# Mutating an antibody Fv against a SmpA/OmlA domain protein

The target was a lipoprotein SmpA/OmlA domain-containing protein from Rhodospirillaceae.

Target sequence: MRMEQFKTLTPDDVVGLLGSPSAVTLRGMATIWEYRGKACTFYISFYPEIPGDKLRVLGVEIDGGIAETLCLNRLRESGRPHGR

Starting Fv, with VH and VL each numbered sequentially: VH: QVQLVESGGGVAQPGRSLRLSCAASGFTFSVWDMHWVRQAPGKGLEWVAGIEPFSGDTYYTDSVKGRFTISRDNSRSTLYLDINSLRAEDTAVYYCARAIYNGGNLYFDLWGLGTLVTVSS VL: DIQVTQSPSSLSAFVGDRVTITCRASQGIGNNLNWYQQKPGRAPKLLISSASNLQRGVPSRFTASGSGTHFTLTISSLQPEDFATYYCQQINDDGTVAFGGGTKVDIK

Backbone model:
Amino acid sequence: MRMEQFKTLTPDDVVGLLGSPSAVTLRGMATIWEYRGKACTFYISFYPEIPGDKLRVLGVEIDGGIAETLCLNRLRESGRPHGR
Amino acid sequence: QVQLVESGGGVAQPGRSLRLSCAASGFTFSVWDMHWVRQAPGKGLEWVAGIEPFSGDTYYTDSVKGRFTISRDNSRSTLYLDINSLRAEDTAVYYCARAIYNGGNLYFDLWGLGTLVTVSS
Amino acid sequence: DIQVTQSPSSLSAFVGDRVTITCRASQGIGNNLNWYQQKPGRAPKLLISSASNLQRGVPSRFTASGSGTHFTLTISSLQPEDFATYYCQQINDDGTVAFGGGTKVDIK
Repeated sequence: MRMEQFKTLTPDDVVGLLGSPSAVTLRGMATIWEYRGKACTFYISFYPEIPGDKLRVLGVEIDGGIAETLCLNRLRESGRPHGR
Repeated sequence: QVQLVESGGGVAQPGRSLRLSCAASGFTFSVWDMHWVRQAPGKGLEWVAGIEPFSGDTYYTDSVKGRFTISRDNSRSTLYLDINSLRAEDTAVYYCARAIYNGGNLYFDLWGLGTLVTVSS
Repeated sequence: DIQVTQSPSSLSAFVGDRVTITCRASQGIGNNLNWYQQKPGRAPKLLISSASNLQRGVPSRFTASGSGTHFTLTISSLQPEDFATYYCQQINDDGTVAFGGGTKVDIK
């Protein structure tokens, strides 16, 4: 999983993929979702799409010293039951 | 308007094969976990199979392993279930559903209307 | 794998009655239990996620609680549109999914 794949997703799409965010912050027109993992934090910026004001992912960023794919895979696994 | 529409059901003889399709619209299909759930006439719900969006990892209930194949085509926003070696006990309405994983839980927030598979000799 | 057992399998009730449906898991599952309503000839509809979280558009007369191995769904004042079959559901650690056997709620 890579950060590019989040582009244009709706909040519902992101919840389906990662579950509920750790924190939500409003910043002007942006809604910032934070997913805190053990070794990384993933930030998602939603902006209203015009017309209609539907929120879409416009910006994504990872803070942490591990690879992008490892961060995202670990965040997804934390929302899932153990084992496969 | 978010929806799932199943197709491909019908009457088949035991031992034959059938492909079910589920067309998704109104959401980003390629990033969602997708599942099949069936219900035999007059019976309860039985989960059949699931497929992950990125890894493509698949999961099956024991009674269908080796006979059923779940697959997806993200470019066509379509989920499939290939049912081989049909048995009478496979007679059911087959529902397509999308799943949310949240906090170690899984639940199905959107369902199709179902497609009926009848296996009769 | 974890088994879930619903009780009762069926019940009859009058409009206005308080109805309680129980789901028991064979092992502790935290709050990872969900509830669905299914009307005849219709697809299931998610009512409650994660033991107690009411979904959008679900009437407030539906409540649910529980954790671990014992879960309940309560309808505080049964309405004509609530006559349906109710299912609980959980997910196993291996990614497989289990539904309860269902509870049919009929008009008395």

All structures and binding changes here were predicted by a computational model, not measured.

## Variant 1

The variant with VH Ile100 to Val and VL Asp93 to Arg showed better predicted binding. In CDR-H3, the smaller Val kept Ile's hydrophobic contact with target Val15. In CDR-L3, Asp had rested against target His82, whereas Arg only brushed the stretch from Pro81 to Arg84. These contacts did not explain the gain, and neither mutation could be credited alone. Both were carried forward in the new parent sequence.

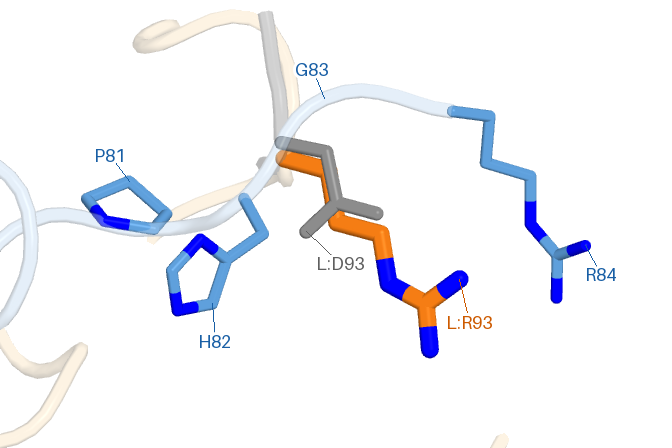
VL Asp93 to Arg beside target Pro81 to Arg84, with the old side chain gray, the new one orange and target residues blue. The close-ups each come from a single predicted structure, whose polar contacts are dashed; the description keeps to bonds found in a majority of the models.

## Variant 2

With VH Phe27 to Trp, the binder was predicted to grip the target more loosely than the parent sequence did. This CDR-H1 Phe had only grazed target Asp13, and Trp made no consistent contact. The larger ring may have disturbed its own loop, but the contacts gave no clear cause.

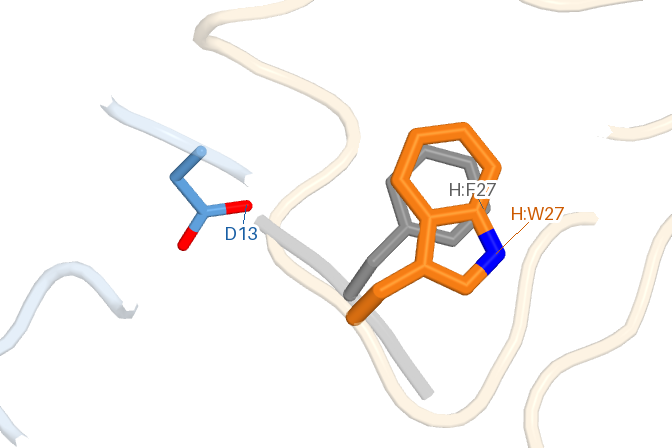
VH Phe27 to Trp, with target Asp13.

## Variant 3

For VH Thr28 to Asn with VH Asn102 to Gln, the computed outcome was negative for binding. In CDR-H1, Asn still touched target Leu9, but hydrogen-bonded to Asp13 through its backbone where Thr had used its hydroxyl. In CDR-H3, the longer Gln kept bonds to target Ser20 and Gly79 but lost the one to the Ser20 backbone. Either change in polar geometry could have been responsible.

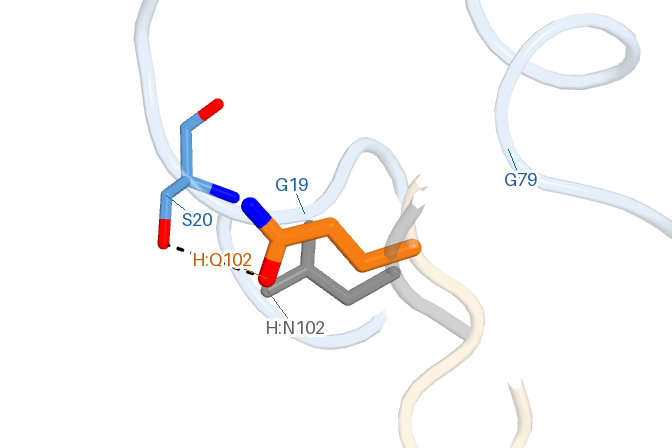
VH Asn102 to Gln, with target Gly19, Ser20 and Gly79.

## Variant 4

After VH Phe54 to Tyr and VH Gly103 to Leu, the binder showed a large loss in predicted affinity. In CDR-H2, Tyr lay against target Met1, Gln5 and Leu17, as Phe had. In CDR-H3, Leu formed a backbone hydrogen bond with target Gly79, which Gly had only skimmed. A hydroxyl in a largely nonpolar patch or a bulkier loop might have been costly, though no lost contact accounted for the result.

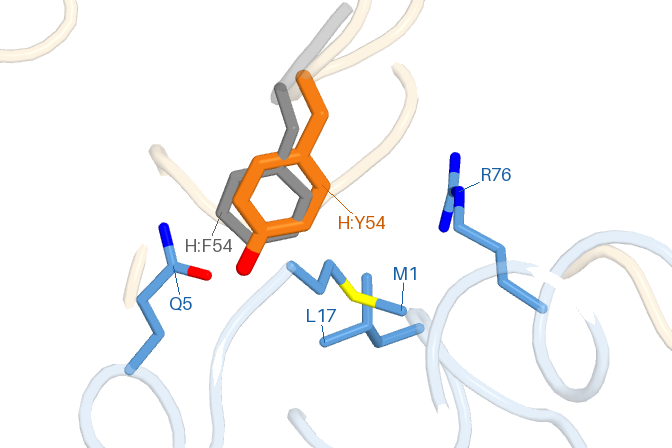
VH Phe54 to Tyr, with target Met1, Gln5, Leu17 and Arg76.

## Variant 5

With VH Glu52 to Asp and VH Gly104 to Tyr, predicted affinity decreased sharply. In the parent sequence, Glu52 of CDR-H2 formed a salt bridge with target Arg80, and Gly104 of CDR-H3 bonded backbone to backbone with target Gly79. The variant could not be placed reliably on the target, so a shorter acid and a crowded loop both remained possible causes.

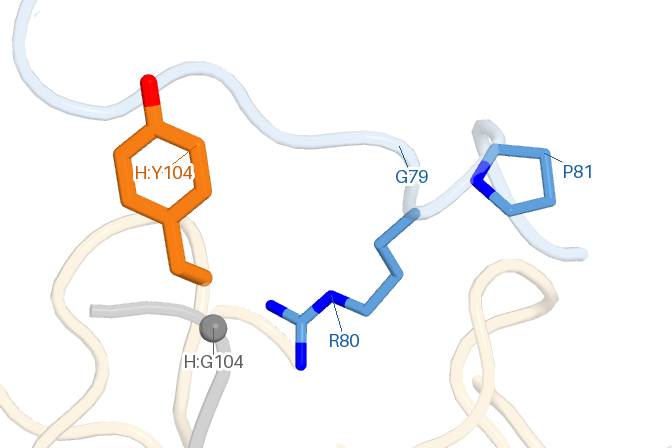
VH Gly104 to Tyr, with target Gly79, Arg80 and Pro81.

## Variant 6

VH Gly104 to Met with VH Asn105 to Tyr made the modelled binder far inferior to the parent sequence. Met touched target Gly79 without the backbone hydrogen bond, while Tyr traded Asn's faint contact with Gly79 for one with Pro81. VH Asp33 lost its salt bridge to target Arg80, and VH Tyr101 left Pro81 and bonded to the Gly16 backbone. The added bulk apparently rearranged the surrounding interface.

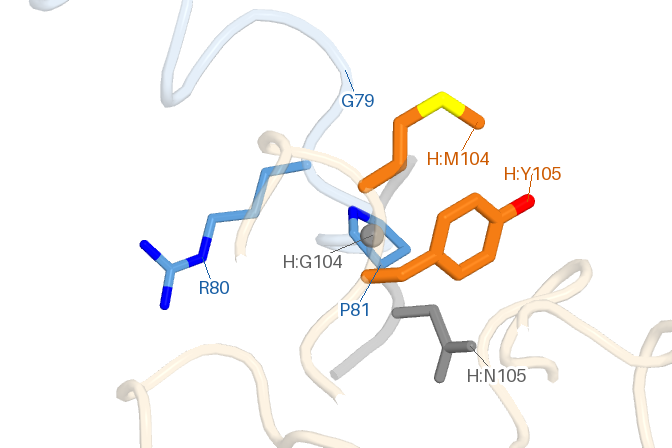
VH Gly104 to Met and VH Asn105 to Tyr, with target Gly79, Arg80 and Pro81.

## Variant 7

The variant with VH Asp33 to Thr and VL Arg93 to Leu showed much poorer predicted binding. Asp33 in CDR-H1 had formed salt bridges with target Arg76 and Arg80, whereas VL Arg93 had made only glancing contacts. No dependable binding arrangement emerged. Removing the negative charge seemed the likelier cause, although it was not tested alone.

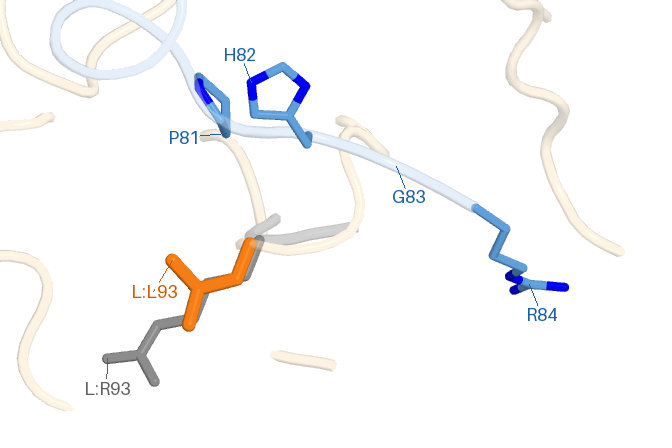
VL Arg93 to Leu, with target Pro81 to Arg84.

## Variant 8

Once VH Gly104 to Glu was made, the binder was expected to hold the target more loosely. The backbone bond to target Gly79 disappeared, and Glu found no lasting partner. VH Asp33 again lost its salt bridge to target Arg80, and VH Tyr101 exchanged Pro81 for Gly16 and Arg76. Even near target arginines, an acid seemed a poor substitute for glycine's close backbone approach.

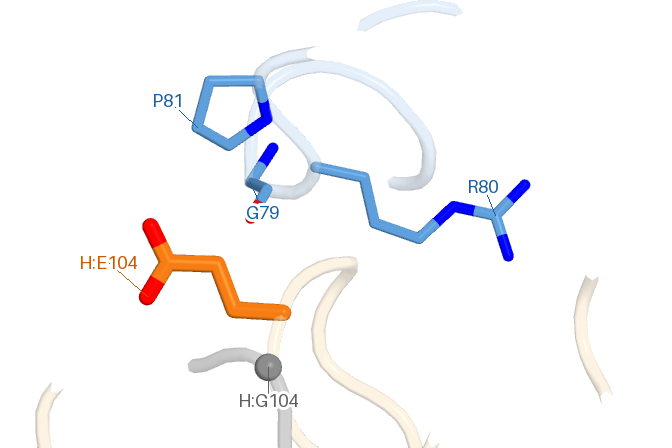
VH Gly104 to Glu, with target Gly79, Arg80 and Pro81.

## Variant 9

The computed outcome of VH Gly104 to Trp was strongly negative for binding. The indole spread across target Ser78 to Pro81, but the backbone bond to Gly79 was gone. So were the VH Asp33 salt bridge and VH Glu52 packing with target Arg80. The extra contact surface apparently could not repay the disrupted polar network.

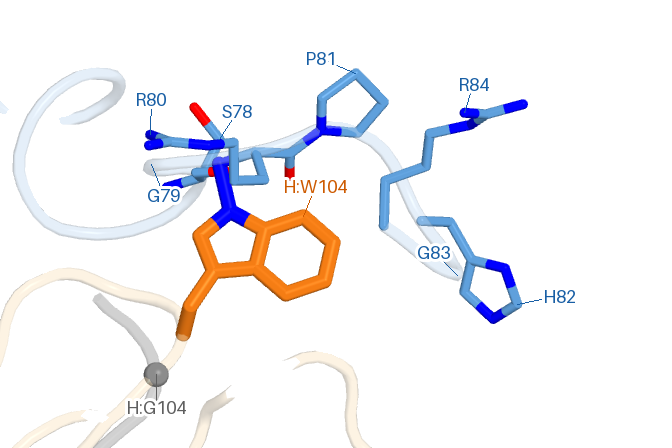
VH Gly104 to Trp, with target Ser78 to Arg84.

## Variant 10

After VH Gly104 to Lys, the binder showed a loss in predicted affinity. Lys made no persistent contact, and the Fv shifted on the target. VH Asp57 gained a hydrogen bond to target His82, but the Gly79 backbone bond and the bridge from VH Asp33 to target Arg80 were lost. With acidic, basic and aromatic replacements all unfavorable, the problem was probably having a side chain here at all.

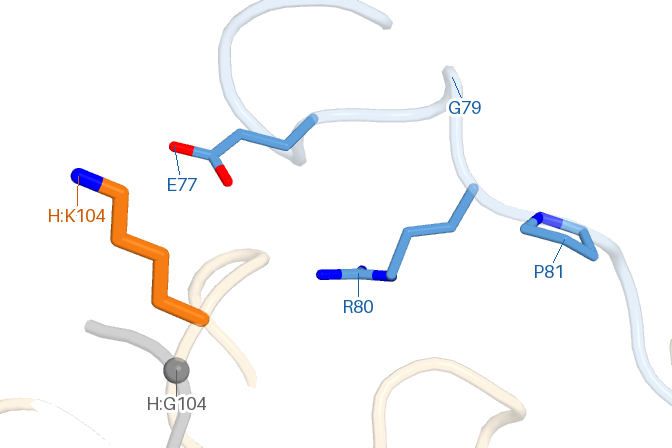
VH Gly104 to Lys, with target Glu77, Gly79, Arg80 and Pro81.

## Variant 11

With VH Phe27 to Ile and VH Tyr101 to Trp, predicted affinity fell steeply. Ile lost Phe's marginal contact with target Asp13. In CDR-H3, Tyr had lain against target Arg80 and Pro81; Trp kept Arg80, left Pro81 and made backbone bonds with Gly16 and Gly19. Neighboring VH Asn102 lost its bond to target Gly79, suggesting a displaced loop, though the two mutations could not be separated.

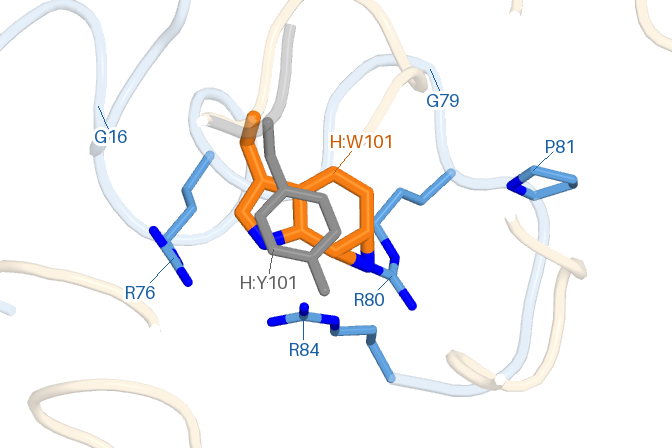
VH Tyr101 to Trp, with target Gly16, Arg76, Arg80 and Pro81.

## Variant 12

VH Thr28 to Arg made the binder far inferior to the parent sequence in predicted binding. Arg stayed against target Leu9 and hydrogen-bonded to Thr8, but gave up the bond to Asp13, while VH Asn102 lost its bond to target Gly79. A short hydroxyl donor apparently suited Asp13 better than a long, flexible cation did.

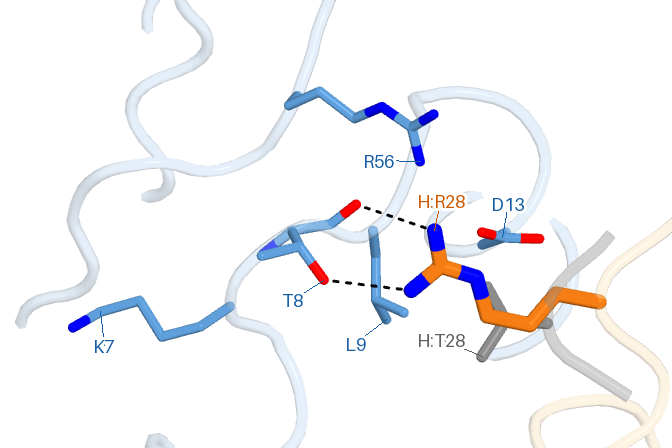
VH Thr28 to Arg, with target Lys7, Thr8, Leu9, Asp13 and Arg56.

## Variant 13

The variant with VH Phe54 to Met and VH Asn102 to Lys showed far poorer predicted binding. Phe had covered target Met1, Gln5 and Leu17, and Asn had hydrogen-bonded to Ser20 and Gly79. The modelled complex was too uncertain to read new contacts from. Losing either the rigid ring or the compact polar side chain could have mattered.

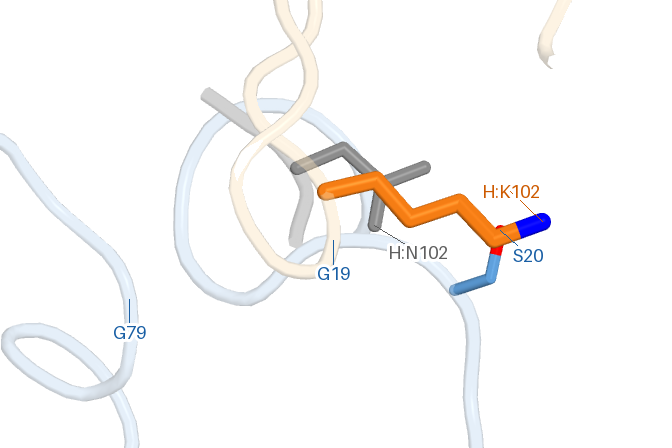
VH Asn102 to Lys, with target Gly19, Ser20 and Gly79.

## Variant 14

With VH Asp33 to Glu and VH Gly103 to Ala, the predicted grip was looser than that of the parent sequence. Glu preserved the salt bridges to target Arg76 and Arg80, and Ala brushed Ser78 instead of Gly79. However, VH Tyr101 left target Pro81 for Arg76 and Glu77, and VH Asn102 lost a bond to Ser20. The longer acid or the added methyl may have nudged these neighbors out of position.

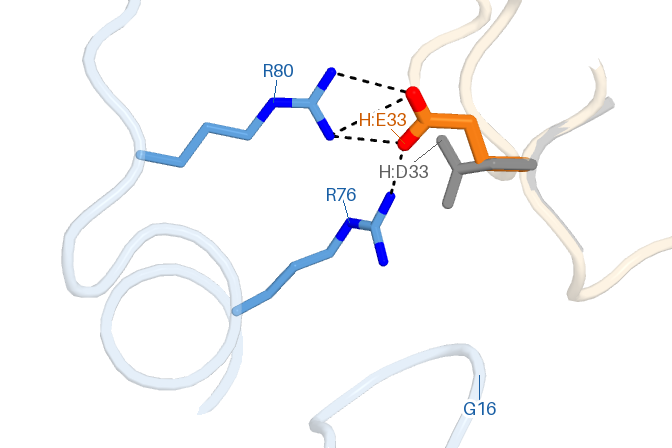
VH Asp33 to Glu, with target Gly16, Arg76 and Arg80.

## Variant 15

For VH Gly103 to Glu, the computed outcome was essentially flat for binding. A faint contact with target Gly79 became a backbone hydrogen bond, but the carboxylate gained no partner. Unlike its neighbor VH Gly104, this position could evidently accommodate at least this side chain. The parent sequence was retained.

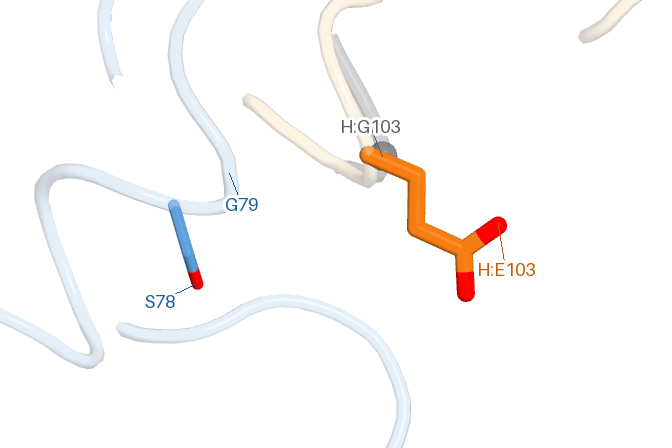
VH Gly103 to Glu, with target Ser78 and Gly79.

## Variant 16

After VH Gly104 to Phe and VL Arg93 to Asp, the binder showed lower predicted affinity. The restored Asp again rested against target His82, and Phe touched Gly79 without the backbone bond. Both VH Asp33 and VH Glu52 lost their salt bridges to target Arg80. This resembled the other VH Gly104 replacements, although the VL reversion may also have contributed.

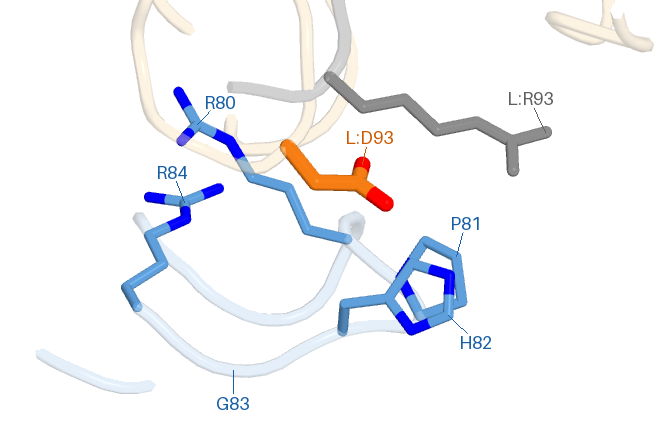
VL Arg93 to Asp, with target Arg80 to Arg84.

## Variant 17

With VH Phe27 to Trp and VL Ile91 to Val, predicted affinity increased. Trp again lacked a consistent target contact. In CDR-L3, Val kept Ile's contact with target Pro81 and added a hydrogen bond from its backbone to Arg84, perhaps because the smaller side chain allowed a closer approach. Since Trp alone had been unfavorable, the gain probably came from Val or from the combination. Both mutations entered the parent sequence.

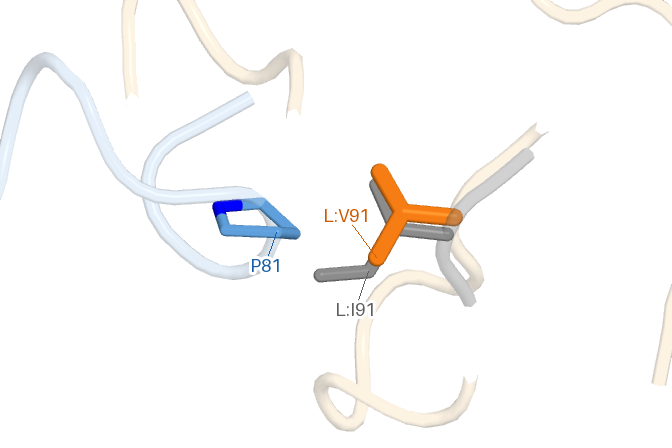
VL Ile91 to Val, with target Pro81.

## Variant 18

VH Asn102 to Thr made the binder superior to the parent sequence in predicted binding. Thr kept the contact with target Gly19 and the bonds to the Ser20 and Gly79 backbones, but dropped the bond to the Ser20 side chain. Elsewhere, VH Thr28 gained a backbone bond to target Asp13, while VH Val31 left Leu9 and VH Phe54 left Met1. The short, branched side chain may have steadied the loop, though the contacts alone did not explain the gain. The mutation was kept.

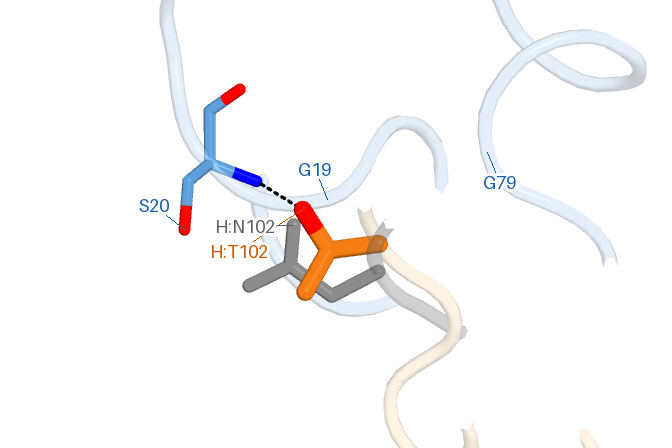
VH Asn102 to Thr, with target Gly19, Ser20 and Gly79.

## The final design

Variant 18 was the best overall, with a confidently modelled interface and far better predicted binding than the starting Fv. It carried VH Phe27 to Trp, Ile100 to Val and Asn102 to Thr, plus VL Ile91 to Val and Asp93 to Arg.

Final sequence: VH: QVQLVESGGGVAQPGRSLRLSCAASGWTFSVWDMHWVRQAPGKGLEWVAGIEPFSGDTYYTDSVKGRFTISRDNSRSTLYLDINSLRAEDTAVYYCARAVYTGGNLYFDLWGLGTLVTVSS VL: DIQVTQSPSSLSAFVGDRVTITCRASQGIGNNLNWYQQKPGRAPKLLISSASNLQRGVPSRFTASGSGTHFTLTISSLQPEDFATYYCQQVNRDGTVAFGGGTKVDIK

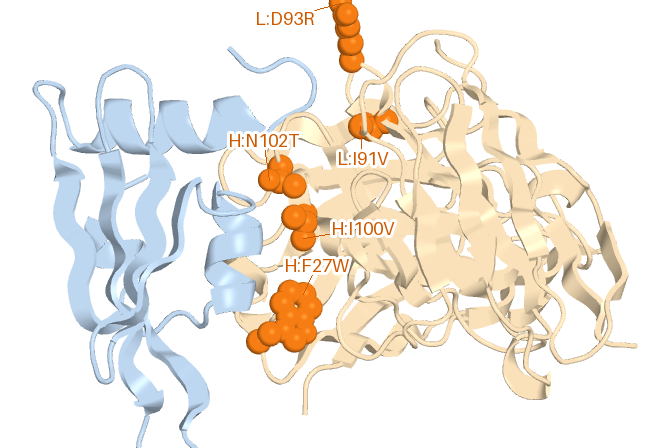
The whole final complex, with the target pale blue, the binder pale orange and side chains that differ from the start as orange spheres.

## What this target wants from a binder

The predictions favored acids facing target Arg76 and Arg80, supplied by VH Asp33 and Glu52, with VH Tyr101 lying against target Arg80 and Pro81. They also favored a compact CDR-H3: Gly at VH 104 for the backbone bond to target Gly79, and a short polar residue at VH 102, with Thr the best tried, for the Ser20 backbone.

Along the target's Asp12 to Leu17 helical stretch, the favored design hydrogen-bonded to Asp13 through VH Thr28 and Trp32, and covered Val15 and Leu17 with hydrophobic VH Val100, Val31 and Phe54. VL Val91 met target Pro81 and the VL Arg93 backbone bonded to His82, although neither mutation was tested alone.

The predictions argued against any side chain at VH 104, long residues at VH 28 or 102, and changes that loosened the salt bridges to target Arg80. New contacts from larger side chains did not make up for disturbing that network.